The target is a Streptomyces killer toxin-like beta/gamma crystallin domain-containing protein.

Target sequence: MNGSIARRALRFAGVTGVALAATVATALPAHAINRVDCGERSDFLYFEVDGVNPCFANAGTIDVAIYGVGWMNTGNNEVSFTYRTVLGGPQWDWGRLPKWYAFDLGLASGSPSGKVHKIERITIY

Starting minibinder sequence: PLYEKYFSADSLEELRRNIKIVLEHLAKMIRESEDPEEKATAIEKYKLLKIMLKEVEEEIEKEQ

All structures and outcomes here are computed predictions, and none is an experimental measurement.

The first design, E37D, shortens a glutamate in the binder's third helix that rests against the target's Pro112. It is predicted to bind neither more tightly nor more loosely than the starting sequence, which remains the current lead. Asp37 only grazes target Gly110, suggesting that the proline contact contributes little.

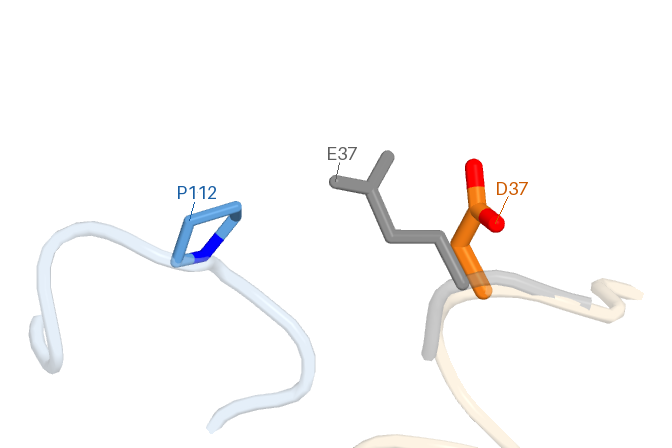
E37D beside target Pro112, with the old side chain gray, the new one orange and target residues blue. Only one of the repeated predictions is pictured each time, with dashes for its possible hydrogen bonds; a bond that most other predictions lack is treated as absent in the text.

H25E+M29N changes the second helix, where His25 hydrogen-bonds to target Tyr83 and lies against Tyr83 and Trp94, while Met29 meets target Thr85, Trp92 and Ser109. The modelled interface is far less stable. No reliable bound arrangement emerges. These polar replacements may cover the aromatic surface poorly, though their effects cannot be separated.

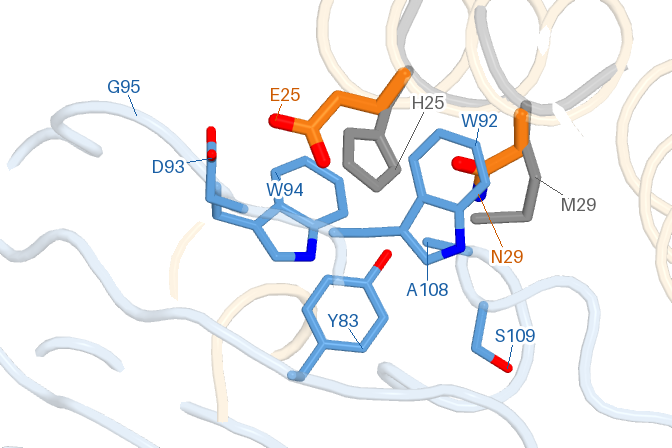
H25E+M29N overlaid on the earlier pose, near target Tyr83, Trp92 and Trp94.

T41L replaces a third-helix threonine touching target Gly110. With it in place, the binder is predicted to underperform the current lead. Leu41 reaches target Ser111 and Pro112 as well as Gly110, so the contacts alone do not explain the decline.

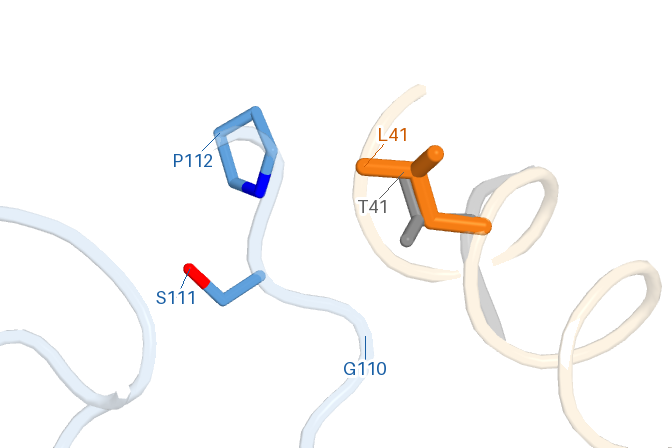
T41L beside target Gly110, Ser111 and Pro112.

D10G+P36E alters a loop aspartate and a third-helix proline, neither in lasting contact with the target. Predicted binding stays about the same, and the pair is not kept. The new residues also stay clear of the target, which probably explains the tolerance.

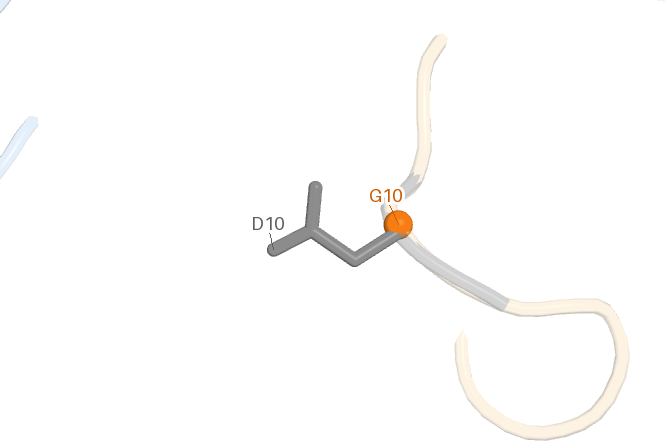
D10G, with no target residue near enough to show.

M29S trims the methionine lying against target Thr85, Trp92 and Ser109. The interface is predicted to be far less stable, and the binder finds no convincing placement. A small, polar serine presumably cannot replace methionine's long nonpolar surface against the tryptophan ring.

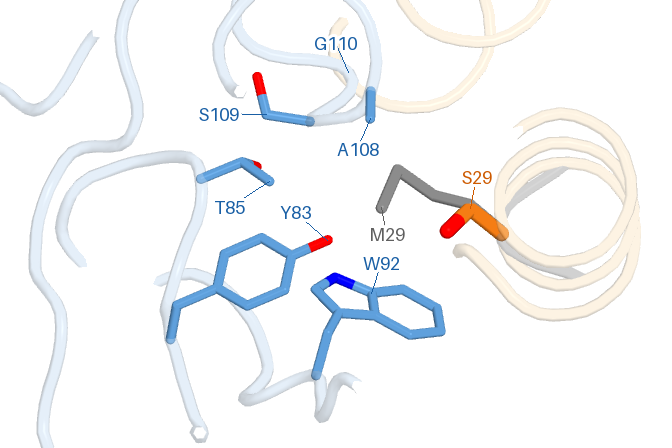
M29S overlaid on the earlier pose, near target Thr85, Trp92 and Ser109.

K45R swaps a third-helix lysine that touches target Leu107 and hydrogen-bonds to the backbone of Gly106 and Ser111. This design is predicted to outperform the current lead and takes its place. Arg45 keeps those contacts and adds a hydrogen bond to the target's Leu107 backbone. Its broad guanidinium group may suit this run of carbonyls better than lysine's compact charged tip.

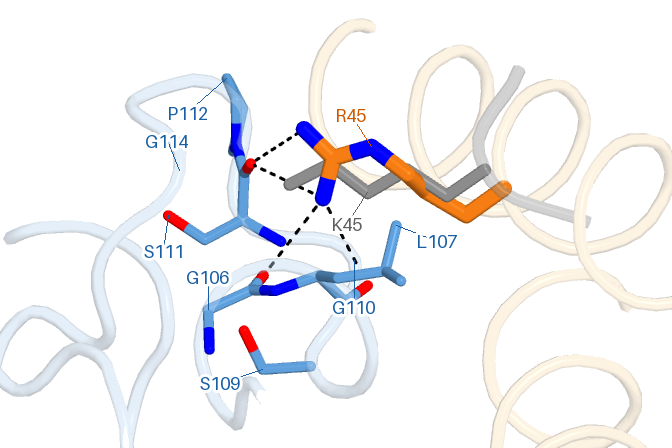
K45R beside target Gly106, Leu107 and Ser111.

S8K+R45K reverts that arginine and replaces a loop serine that touches target Trp71 and pairs backbone to backbone with Ala102. The expected result is a looser binder. Lys8 preserves the serine's contacts, while Lys45 bonds to the target backbone at Gly106 and Ser109, no longer at Leu107 or Ser111. Given the previous design, the reversion is the likelier cause.

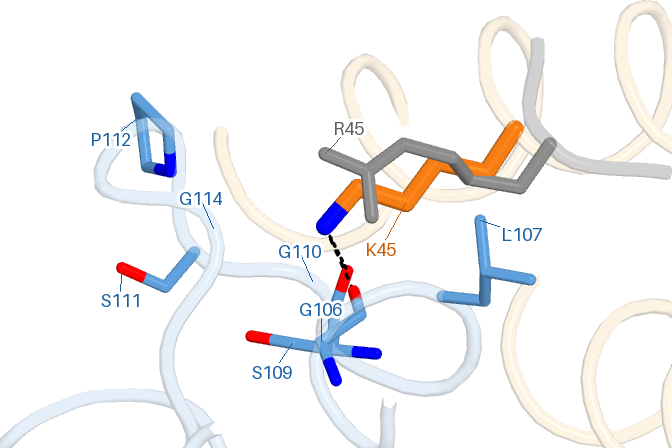
R45K beside target Gly106, Leu107, Ser109 and Ser111.

R45A removes the arginine side chain that bonds to target Gly106, Leu107 and Ser111. The modelled interface is about as stable as before, and the current lead keeps Arg45. Ala45 only brushes target Leu107, but binder Leu48 now leans on it, perhaps compensating. The hydrogen bonds thus appear dispensable, and lysine's drawback may be the cost of partly burying its concentrated charge.

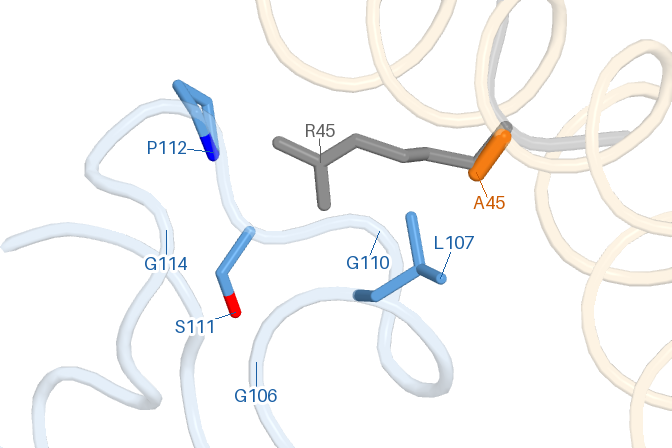
R45A beside target Gly106, Leu107 and Ser111.

K28W replaces a second-helix lysine that just reaches target Trp92. The binder is predicted to fall far short of the current lead. Trp28 settles against target Pro90 and Trp92, but the whole binder shifts, separating its Ser8, Ile21 and Met29 from target Trp71, Tyr101 and Trp92, respectively. The bulky ring seems to win its contacts at the expense of the wider fit.

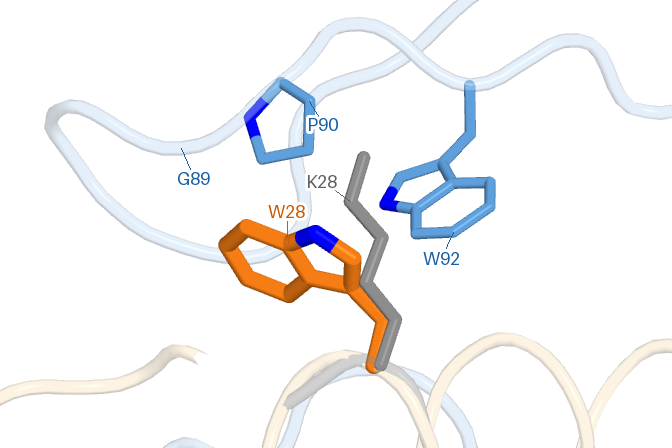
K28W near target Pro90 and Trp92, with the old binder overlaid on the new pose.

L26Y+M29R changes a leucine that skims target Ala108 through Gly110 and the methionine resting on target Trp92 and Ser109. Predicted binding is far looser. The binder repositions, with its Tyr26 against target Trp71, Asp104 and Leu107 and hydrogen-bonded to Asp104, while Arg29 makes little contact. Losing methionine plausibly matters again, though the tyrosine may contribute.

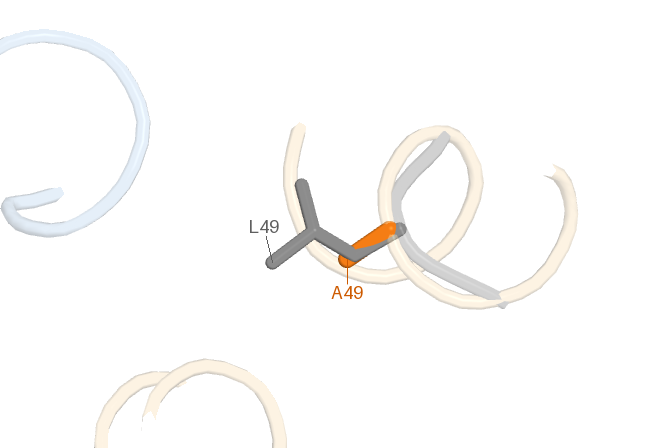
L26Y+M29R near target Trp71, Asp104 and Leu107, with the old binder overlaid on the new pose.

H25Y enlarges the histidine nestled against target Tyr83 and Trp94. The computed interface is far less stable. Tyr25 still touches Trp94 and bonds to the target's Gly95 backbone, but loses Tyr83, and binder Ile21 leaves target Tyr101. The site probably depends on histidine's smaller ring and the placement of its hydrogen-bonding nitrogens.

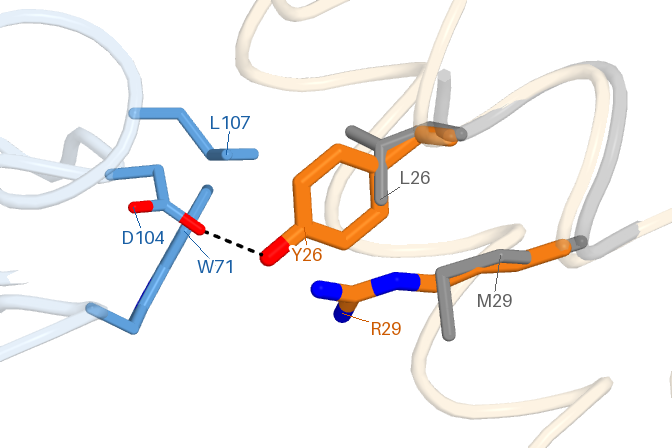
L26Y+M29R



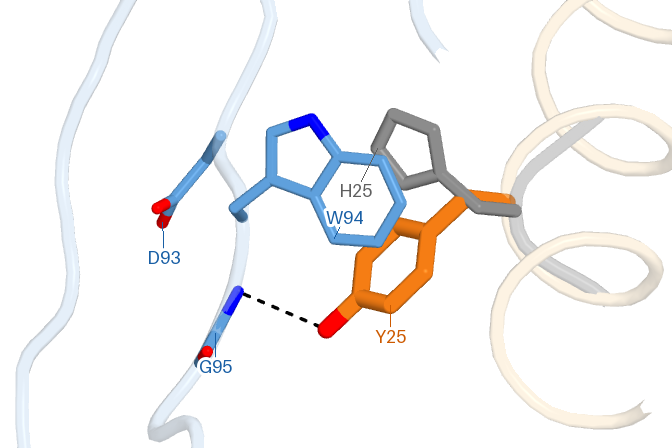
H25Y near target Asp93, Trp94 and Gly95, with the old binder overlaid on the new pose.

V22P+I51E changes a second-helix valine touching target Trp94, Phe103 and Ala108, plus a third-helix isoleucine outside the interface. The design is predicted to outperform the current lead, and both substitutions carry forward. Pro22 retains Trp94 and Ala108, Glu51 makes no lasting target contact, and binder Leu48 takes over from Leu49 against target Leu107. A more compact residue 22 may help, but neither substitution can be credited alone.

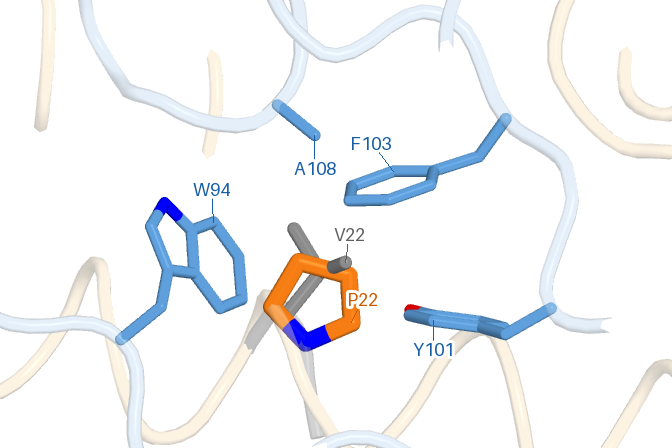
V22P among target Trp94, Tyr101, Phe103 and Ala108.

P22A replaces the new proline, which sits against target Trp94 and Ala108. It is predicted to make a tighter binder and becomes the current lead. Ala22 touches only Trp94, but target Asp93 now forms a backbone hydrogen bond with binder His25 and a salt bridge with binder Lys28. Small, helix-friendly alanine plausibly lets the helix settle against this target strand.

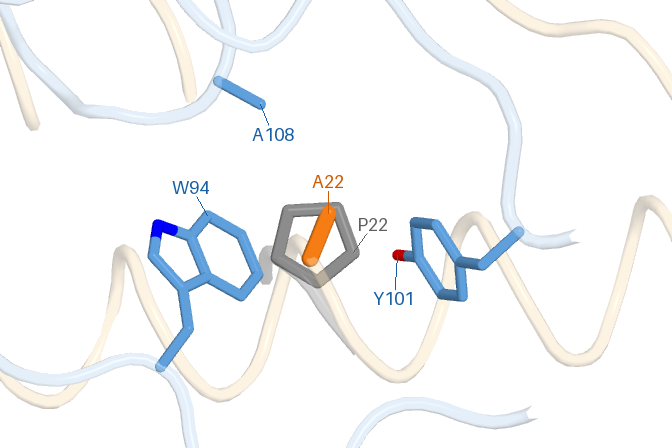
P22A among target Trp94, Tyr101 and Ala108.

A22I puts a larger, branched side chain where alanine meets target Trp94. The interface is predicted to be far less stable. Ile22 also reaches target Phe103 and Ala108, yet the links to Asp93 disappear and binder Ile21 leaves target Pro98. The added bulk probably props the helix away from the target.

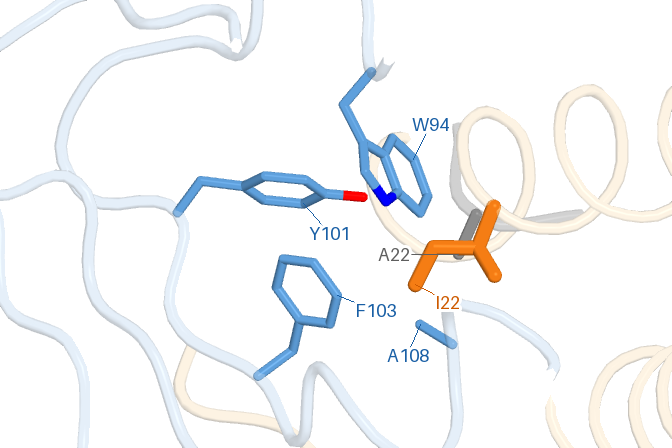
A22I among target Trp94, Tyr101, Phe103 and Ala108.

A22P+R45K reverts the alanine on target Trp94 and the arginine bonded to target Gly106, Leu107 and Ser111. In the prediction, this binder trails the current lead by a wide margin. Pro22 touches target Ala108, the links to target Asp93 vanish, and Lys45 lacks the Leu107 backbone bond. Earlier comparisons suggest that both reversions contribute.

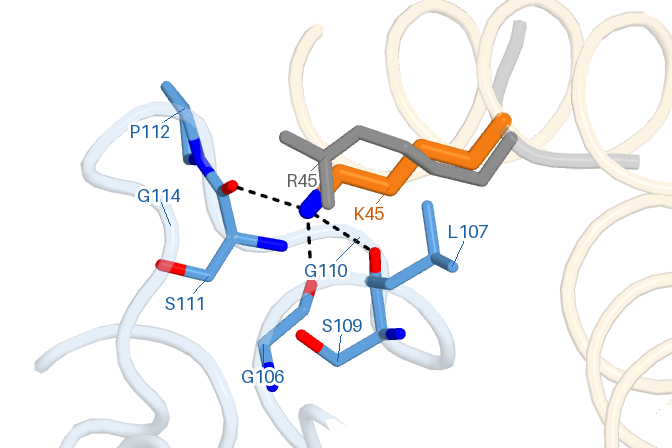
R45K near target Gly106, Leu107, Ser109 and Ser111.

K28G+L49G removes the lysine paired with target Asp93 and a leucine at the edge of target Leu107. Binding is expected to be far looser. The salt bridge goes, binder His25 loses its Asp93 bond, and binder Ala22 leaves target Trp94. Glycines may also destabilize both helices, so the salt bridge need not be the whole explanation.

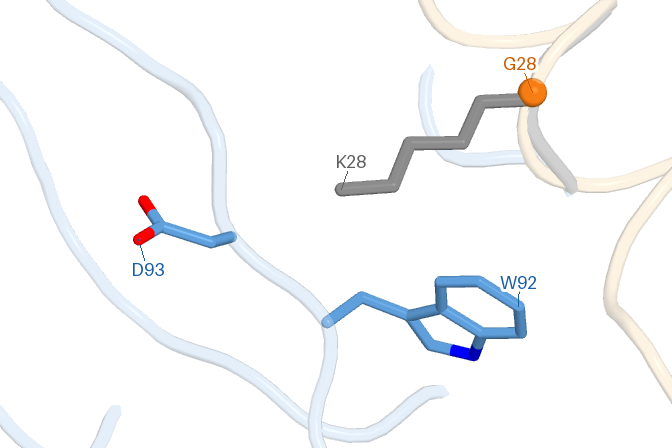
K28G beside target Trp92 and Asp93.

S8I+H25W changes the serine beside target Trp71 and Ala102 and the histidine engaging target Tyr83, Asp93 and Trp94. The modelled interface is far less stable. Ile8 keeps the serine's contacts, whereas Trp25 lies across target Asp93 through Gly95 without histidine's hydrogen bonds, and binder Lys28 loses its salt bridge. As with tyrosine, an oversized ring at position 25 is the likely problem.

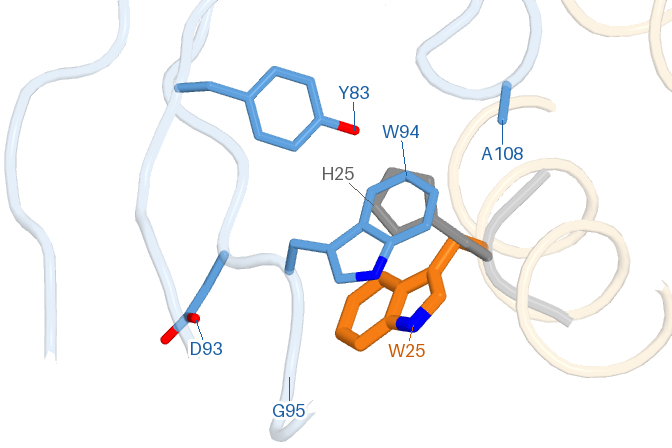
H25W among target Tyr83, Asp93, Trp94 and Gly95.

S8M+R45K replaces the same serine, paired with target Ala102, and the arginine holding the target backbone around Leu107. The prediction is a looser binder. Met8 and Lys45 still touch target Trp71 and Leu107, respectively, but lose their hydrogen bonds, and binder Tyr6 parts from target Asp104. New bonds from binder Arg17 and Asn18 apparently fail to compensate, and the two substitutions' shares remain unclear.

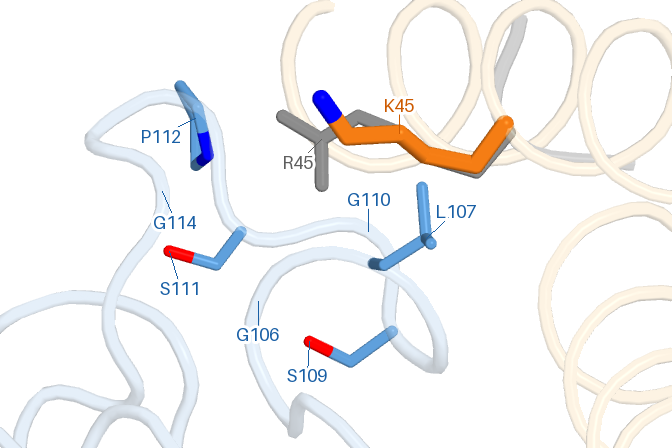
R45K alongside target Gly106, Leu107 and Ser111.

The best design overall carries V22A+K45R+I51E and is predicted to bind far better than the start, with a confidently modelled interface.

Final sequence: PLYEKYFSADSLEELRRNIKIALEHLAKMIRESEDPEEKATAIERYKLLKEMLKEVEEEIEKEQ

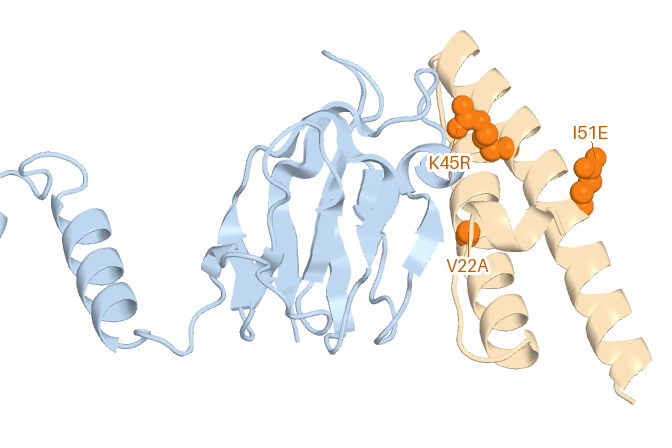
The final complex, with the target pale blue, the binder pale orange and the side chains that differ from the start as orange spheres.

The predictions favor a binder whose second helix fits closely against the target's Tyr83, Trp92, Asp93 and Trp94. On the binder, that means a small alanine at 22, a hydrogen-bonding histidine at 25, a lysine at 28 to pair with Asp93, and a methionine at 29 to cover Trp92. Around this core, binder Tyr6 and Ser8 pair with the target backbone at Asp104 and Ala102, and binder Glu38 bonds to target Thr85 and Trp92, though the importance of these bonds is not isolated. At binder position 45, arginine is favored over lysine, with alanine doing about as well as arginine, while positions 10, 36, 37 and 49 tolerate some change.

The predictions disfavor bulky replacements at binder positions 22, 25 and 28, short polar residues at 29, leucine at 41 and probably glycines within the helices. Against this target, extra contacts from a single side chain appear to matter less than letting the whole helix sit snugly.